# Nanobody mutations against a TnsA endonuclease N-terminal domain-containing protein

The target is a TnsA endonuclease N-terminal domain-containing protein from Vibrionaceae, possibly a single domain of it. The site spans helices, strands and loops, and the binder is a nanobody (VHH).

Target sequence: MYVRNLRKPSANKNVYKFVSAKNGCTIMCESSLEYDCCYHLEYSDDVVSYCSQPKGYKYTFNGVSHSYTPDFYVVYRDGSTGFIEVKPLKMTFEPGFKEIFRCMQAEAHNLNTQLILVTDRQIRNGIYLENLKLVNRYSGCIENTCLVEKVWFMLNQYVSVCVKQLSQALNISVGDVLATVFRLVSLGRAKTKLDMKIDESTLISVA

Starting nanobody: QVQLVESGGGLVQPGRSLRLSCAASGYILFLRGMAWYRQAPGKQRELVASIRVGGSANYADSVKGRFTISRDNGKNTVYLQMNSLKPEDTAVYYCNVRNSDYWGQGTQVTVSS

Predicted structure:
Amino acid sequence: MYVRNLRKPSANKNVYKFVSAKNGCTIMCESSLEYDCCYHLEYSDDVVSYCSQPKGYKYTFNGVSHSYTPDFYVVYRDGSTGFIEVKPLKMTFEPGFKEIFRCMQAEAHNLNTQLILVTDRQIRNGIYLENLKLVNRYSGCIENTCLVEKVWFMLNQYVSVCVKQLSQALNISVGDVLATVFRLVSLGRAKTKLDMKIDESTLISVA
Amino acid sequence: QVQLVESGGGLVQPGRSLRLSCAASGYILFLRGMAWYRQAPGKQRELVASIRVGGSANYADSVKGRFTISRDNGKNTVYLQMNSLKPEDTAVYYCNVRNSDYWGQGTQVTVSS
């Protein structure tokens, strides 16, 4: 007698994994837009912690109770909290979206928190997101701890200094300085303008 | 590049209202607090109102009850509703991302009879 296996492994709905140093865990995302949102949450000085797929809540719309699970829950530095719904901007124009979302927001307020709508217009903001991805790329990889501390010490000696000056003063390649600077930025120990291309002329300072 | 563009300034009589807008581009409004500052001629720039990421607002004593800060994260825009305007509110008003070097160019508000 042949017994067919009727139970298949479910498709993994969490197709994107963000390794978060801030939270000390991996954040599971259901879309590339949510994944890109994690870069912004991870490297915001105003965000202490965040998680995906938090415990949701119920809201009432037209007399009917509905369950809702936001995309993120966030704890901010000021002690406030918020839920985040991530959605492509075009999807927010669908009929009835605004009315339903307003009900979801009202219930978050009743729970002494908030619900924030975030779209691709804000998340995929050009060079800024690309620079955050570079910061993240170097966040877990320190090839030379001594070099990190030398660069940081030099940053403490000046108001600001460009990548080329660091390269020349320390007699190391621009590439090694950039990797080290991205590492220091990921640690919150250095700062630079993230809305511009980062190259040898970029100014770096102590955070 | 991050840009903050203020609008809605102008010349108004005392007791009237204005609504300032600050549209952000290349920046993520929902991750950071926002603020309105003002600077009258010969004075230091002073905080008028701030709004946290969480939506809670703080106001200078001189504007409490008259001014309201709000934000629309979907439009990446922050607002300052200014009611019951007084001559002492005359200043250039600046939008700022809190704790950053990102500033708008300013919009002039003049309250004069």

The target site includes a largely nonpolar patch (Cys37, Leu41, Ile84, Ile116, Val118), the rings of His40, Tyr76 and Tyr128, and the acidic Asp45, Asp46, Asp78 and Asp195. All structures and binding changes here are computed predictions, not measurements. Each step mutates the best nanobody so far, called the reference, and is compared with it.

1. p.Arg52Gln + p.Val53Pro + p.Ser56Thr is predicted to bind better and becomes the reference. In CDR2, Pro53 keeps valine's contact with target Tyr76 and adds Asp46. Gln52 rests against target Asp78 as arginine did, and Thr56 just reaches it. Binder Phe30 gains a backbone hydrogen bond to target Tyr76, while binder Arg32 loses its bond to target Tyr128. Proline may steady the loop, but its share is not isolated.

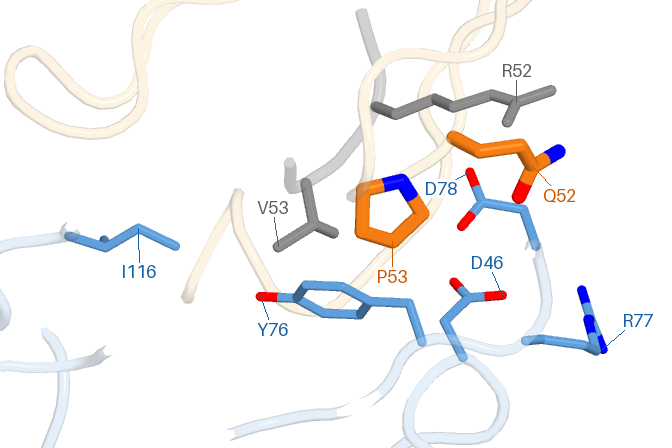
p.Val53Pro and p.Arg52Gln near target Asp46, Tyr76 and Asp78, with old side chains gray, new ones orange and target residues blue. Dashes in these pictures mark polar contacts in a single prediction; only those that persist from model to model count as bonds in the text.

2. p.Ile28Phe + p.Phe30Tyr + p.Arg32Pro is strongly disfavored by the calculation, which finds no reliable binding pose. In the reference's CDR1, Ile28 lies against target His40, Gln122 and Ile123, Phe30 covers the nonpolar patch, and Arg32 pairs with target Asp45. Enlarging two packed side chains while removing a charge may be more than the loop can accommodate.

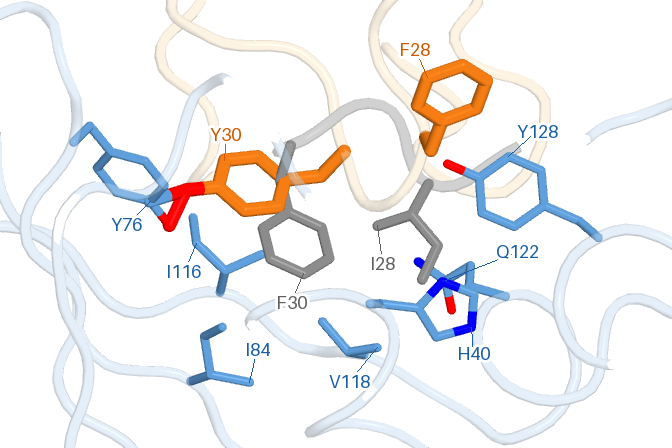
p.Phe30Tyr and p.Ile28Phe with target His40, Ile84, Ile116, Val118 and Gln122.

3. p.Ile28Pro + p.Leu29Ile + p.Arg32Lys is a far better predicted binder, and all three mutations are carried forward. Pro28 meets target Gln122, Asn125 and Tyr128, while residue 29 still has no stable partner. Lys32 gives up arginine's salt bridge and only grazes the target. Binder Phe30 trades target Ile84 and Tyr76 for Cys37 and His40, and binder Gln1 bonds backbone to backbone with target Asp195. The gain may come from CDR1 settling differently as a whole.

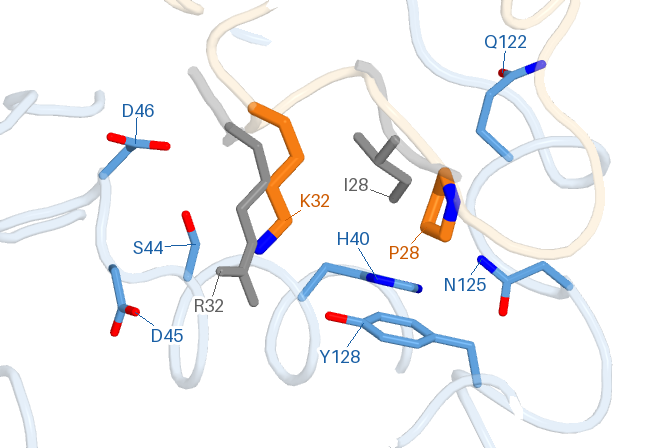
p.Ile28Pro and p.Arg32Lys with target Asp45, Asp46, Gln122, Asn125 and Tyr128.

4. p.Gly26Lys + p.Gly54Leu + p.Tyr102Asn is predicted to bind much worse. Leu54 in CDR2 packs against target Tyr76, Ser80 and Gln114, which glycine only brushed, and Lys26 in CDR1 stays peripheral. In CDR3, Asn102 loses tyrosine's hydrogen bond to target Asp195, and binder Gln1 lets go of the same residue. These losses plausibly outweigh the added packing.

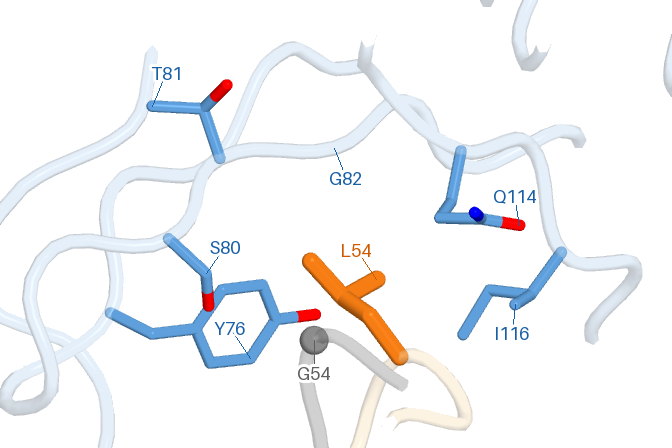
p.Gly54Leu with target Tyr76, Ser80, Thr81, Gly82 and Gln114.

5. p.Gly26Lys + p.Gln52Lys + p.Gly54Asn is predicted to be strongly deleterious. Binder Lys52 and Lys32 gain salt bridges to target Asp78 and Asp46, respectively, Asn54 leans on target Tyr76, and Lys26 adds little. However, binder Pro53 loses its contact with target Asp46 and its backbone hydrogen bond to Gln114. New charge pairs apparently cannot compensate for a less well seated CDR2.

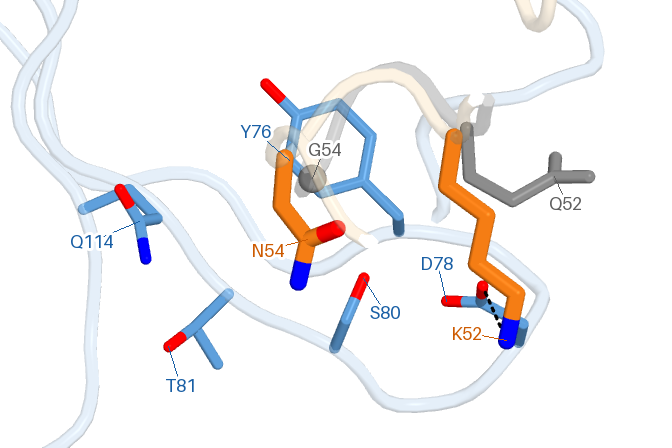
p.Gly54Asn and p.Gln52Lys with target Tyr76, Asp78 and Gln114.

6. p.Leu31Pro is favored by the calculation and joins the reference. This CDR1 residue keeps its contacts with target His40 and Ser44, including the backbone hydrogen bond to Ser44, but gives up Leu41 and Val47. Binder Phe30 now reaches target Leu41 and Ile84, and binder Pro28 reaches target His40. The compact, rigid proline probably lets the phenyl ring settle further into the nonpolar patch.

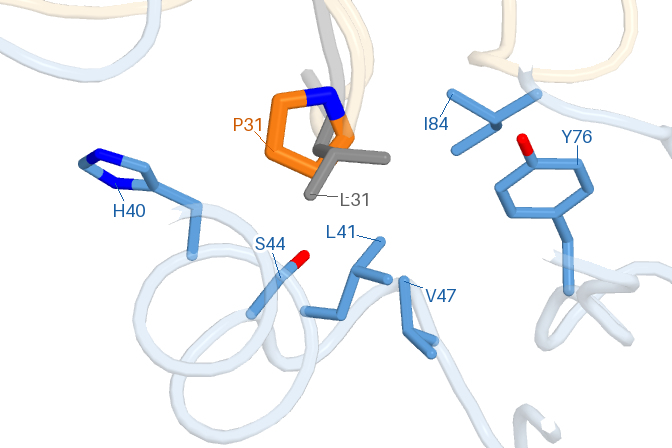
p.Leu31Pro with target His40, Leu41, Ser44 and Val47.

7. p.Pro28Ala + p.Phe30Ser + p.Gly54Ser is a far poorer predicted binder and cannot be placed with confidence. In the reference, Phe30 contacts target Cys37, His40, Leu41, Ile84, Ile116 and Val118. A small polar serine cannot cover that surface, making it a likely cause, although the other two mutations may contribute.

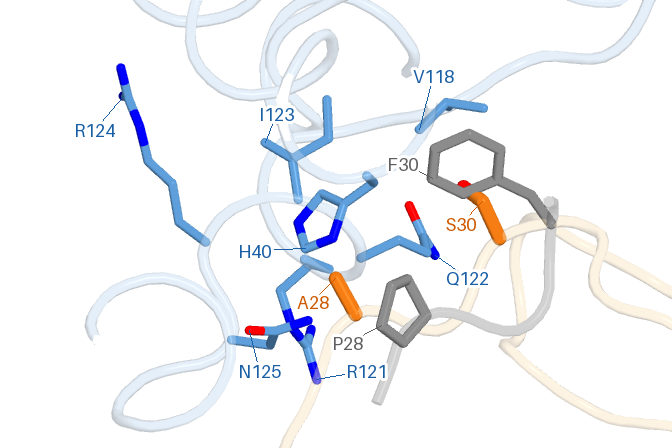
p.Phe30Ser and p.Pro28Ala laid onto the reference pose, near target His40, Val118 and Gln122.

8. p.Phe30Tyr is predicted to bind worse. Tyrosine retains all of phenylalanine's partners and adds target Gln122. Binder Thr56 gains a hydrogen bond to target Asp78, but the reference's salt bridge from binder Lys32 to target Asp46 is lost. The ring seems to fit, so the penalty may lie in moving a hydroxyl out of water into nonpolar surroundings.

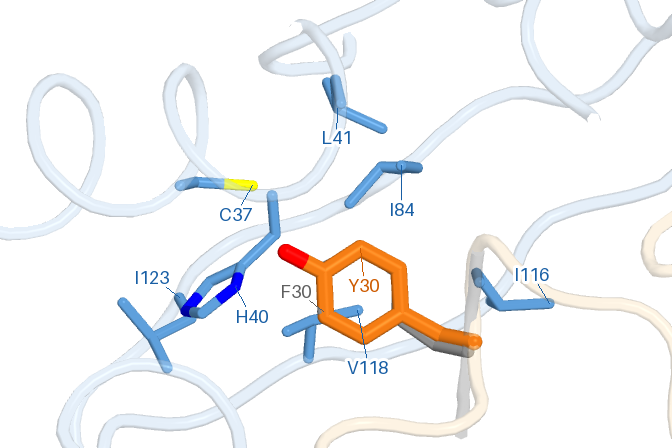
p.Phe30Tyr with target Cys37, His40, Leu41, Ile84, Ile116 and Val118.

9. p.Gly26Asn + p.Gly54Asn + p.Tyr102Glu is heavily disfavored by the calculation. Asn54 adds hydrogen bonds to target Ser80 and the Thr81 backbone, while Asn26 hardly engages. Glu102 exchanges tyrosine's hold on target Asp195 for a salt bridge with Lys193, and binder Pro28 slips off target His40 and Gln122. The new polar contacts appear to be worth less than those they displace.

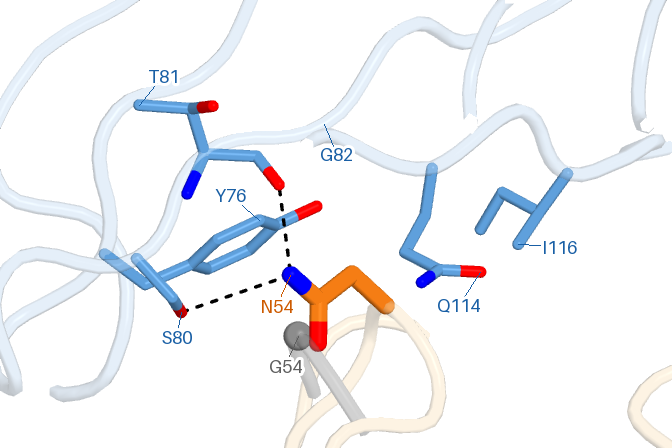
p.Gly54Asn with target Tyr76, Ser80, Thr81 and Gln114.

10. With p.Pro28Ser + p.Pro31Thr + p.Gly55Ser, predicted binding is much worse. Ser28 hydrogen-bonds to target Gln122 and Asn125 but lacks proline's packing against His40 and Tyr128. Thr31 reaches target Leu41 and Val47, while binder Phe30 loses Leu41. Ser55 in CDR2 bonds to target Gln114. Removing both prolines may loosen CDR1 at a cost the hydrogen bonds do not repay.

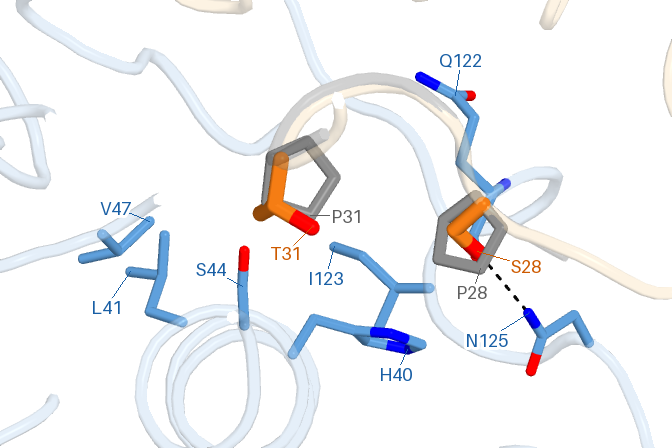
p.Pro31Thr and p.Pro28Ser with target His40, Leu41, Ser44, Gln122 and Asn125.

11. p.Pro28Lys is predicted to be highly deleterious, leaving no credible pose. Proline sits compactly among target His40, Gln122 and Tyr128. A long, charged lysine probably fits that space poorly, and it also removes proline's restraint on the backbone.

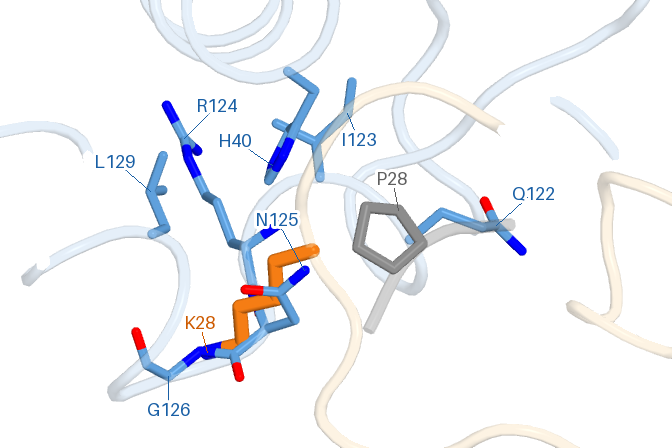
p.Pro28Lys laid onto the reference pose, near target His40, Gln122 and Asn125.

12. p.Gln52Arg, a return to the starting residue, gives a poorer predicted binder. Arginine keeps the contact with target Asp78 and adds a salt bridge to it, but binder Lys32 loses its bridge to target Asp46. As with lysine in step 5, pairing with Asp78 brings no net predicted gain, perhaps because surface charges are already well satisfied by water.

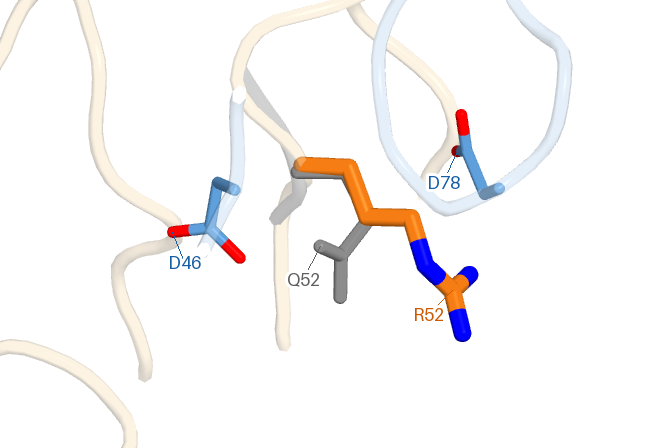
p.Gln52Arg with target Asp46 and Asp78.

13. p.Gly33Asn + p.Pro53Glu + p.Gly54Phe is predicted to bind far worse. Asn33 in CDR1 loses glycine's backbone hydrogen bond to target Asp46. Glu53 leaves proline's partners, target Asp46, Tyr76 and Gln114, while Phe54 lands on target His40, Val118 and Gln122, which CDR1 covers in the reference. The pose has shifted, possibly because glutamate avoids the acidic surface and the new ring competes for the nonpolar one.

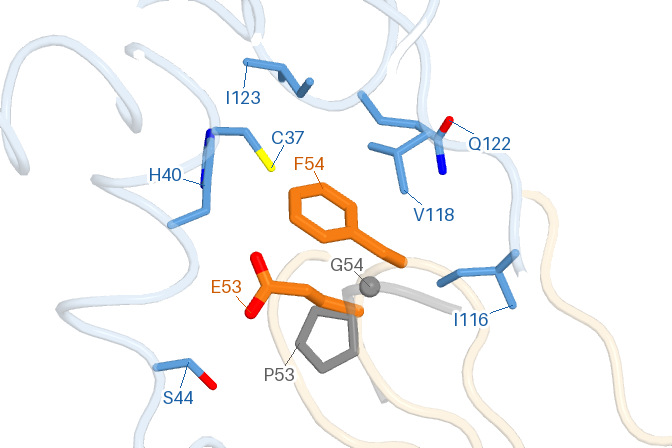
p.Gly54Phe and p.Pro53Glu near target His40, Ser44, Val118 and Gln122, with the old binder laid onto the new pose.

14. p.Gly26Glu + p.Pro31Asp + p.Gly54Arg is strongly disfavored by the calculation. Asp31 keeps the bond to target Ser44 but loses His40, and Glu26 only skims target Tyr128. Arg54 gains hydrogen bonds to target Asn112 and Gln114, yet binder Lys32 and Gln52 part from target Asp46 and Asp78. Extra negative charge may suit this aspartate-rich site poorly.

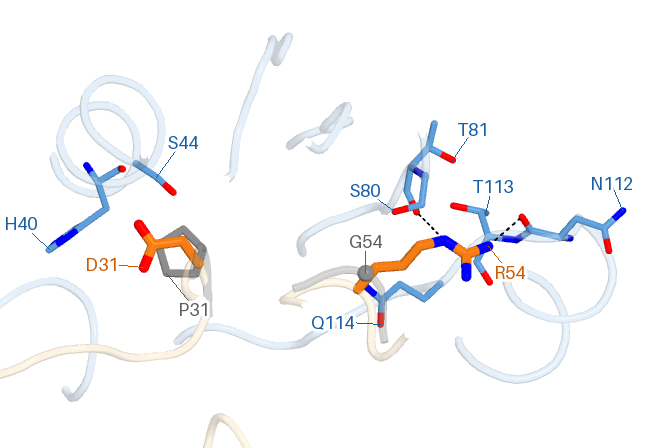
p.Pro31Asp and p.Gly54Arg with target His40, Ser44, Ser80, Asn112 and Gln114.

15. p.Phe30Leu + p.Pro53Arg + p.Tyr102Phe yields a much poorer predicted binder with no dependable pose. Leucine offers the nonpolar patch less surface, arginine replaces a compact ring beside target Tyr76, and phenylalanine lacks the hydroxyl that can bond to target Asp195. Any of these could be responsible.

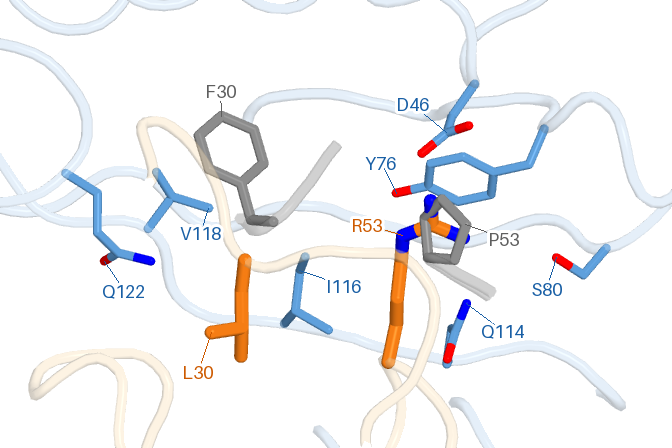
p.Phe30Leu and p.Pro53Arg with target Asp46, Tyr76, Ile116 and Val118.

16. p.Pro53His is predicted to be severely deleterious, and no convincing complex emerges. Proline nestles against target Asp46 and Tyr76 while its backbone bonds to Gln114. Valine also supports a pose here, so histidine's bulk and polarity are likelier problems than lost rigidity alone.

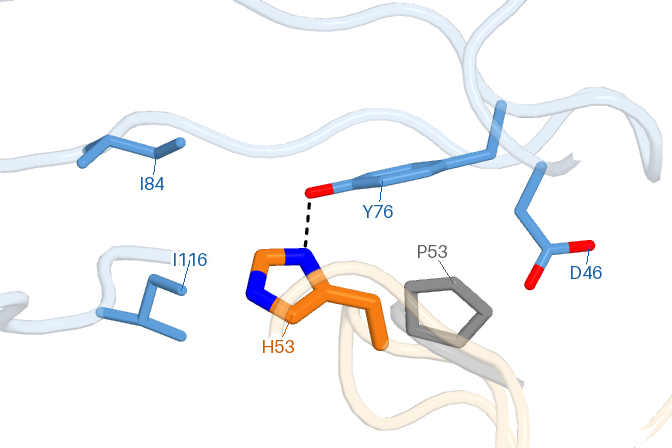
p.Pro53His with target Asp46, Tyr76, Ile84 and Ile116.

17. For p.Gly26Asn + p.Tyr27Asp + p.Tyr102Leu, the prediction is much weaker binding. Asp27 in CDR1 still touches target Tyr128 but brings a negative charge close to Asp195. Leu102 loses tyrosine's packing and hydrogen bond with that aspartate. Repulsion and the lost bond probably outweigh Asn26's new contacts with target Asn125 and Asp195.

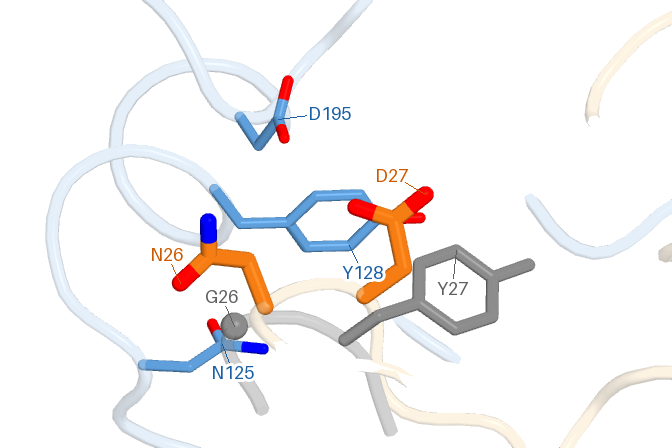
p.Tyr27Asp and p.Gly26Asn with target Asn125, Tyr128 and Asp195.

18. p.Tyr27Phe + p.Pro53Val + p.Gly54Ser is predicted to bind far worse. Phe27 and Val53 retain their predecessors' contacts, and Ser54 remains marginal, so the local contacts do not explain the drop. Elsewhere, binder Phe30, Pro31 and Lys32 lose target Leu41, His40 and Asp46, respectively, which suggests a subtle shift of CDR1.

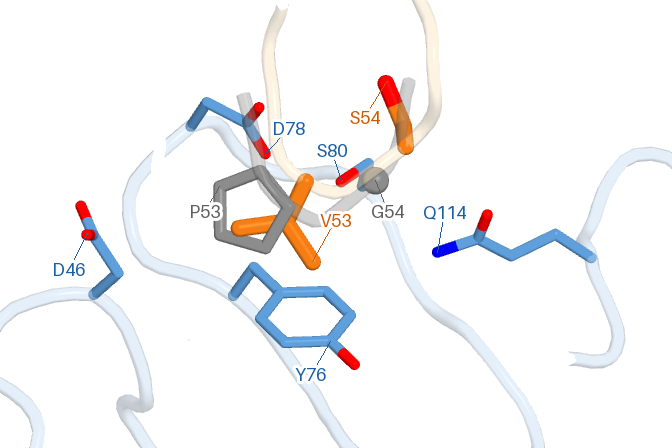
p.Pro53Val and p.Gly54Ser with target Asp46, Tyr76, Ser80 and Gln114.

The best design is the reference from step 6, a far better predicted binder than the starting nanobody. It carries p.Ile28Pro + p.Leu29Ile + p.Leu31Pro + p.Arg32Lys + p.Arg52Gln + p.Val53Pro + p.Ser56Thr.

Final nanobody: QVQLVESGGGLVQPGRSLRLSCAASGYPIFPKGMAWYRQAPGKQRELVASIQPGGTANYADSVKGRFTISRDNGKNTVYLQMNSLKPEDTAVYYCNVRNSDYWGQGTQVTVSS

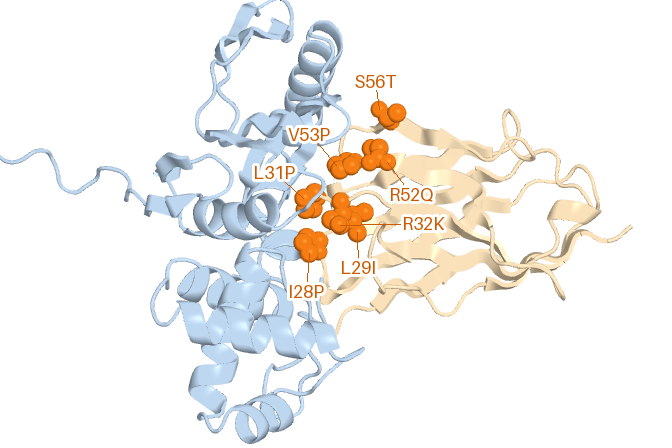
The whole final complex, with the target pale blue, the binder pale orange and side chains that differ from the start as orange spheres.

The predictions favor an interface centered on CDR1, with binder Phe30 on the target's nonpolar patch and compact prolines at 28 and 31 beside target His40. Single mutations support phenylalanine over tyrosine at 30, proline over leucine at 31 and, strongly, proline over lysine at 28. In CDR2, they support neutral glutamine over arginine at 52 and, strongly, a small nonpolar proline over histidine at 53, against target Tyr76.

Other preferences rest on combined mutations and are less certain. The favored design has binder Tyr27 against target Tyr128, binder Lys32 and Gly33 engaging target Asp46, and binder Tyr102 joining the backbones of framework Gln1 and Val2 in holding target Asp195. It also keeps glycine at 26 and 54, and every variant replacing either is a much poorer predicted binder.

The calculations argue against polar groups on the nonpolar patch, bulky or charged side chains at binder positions 28 and 53, and acidic residues near the target's aspartates. Extra hydrogen bonds and salt bridges bring no predicted improvement here when they come with looser packing of the two loops.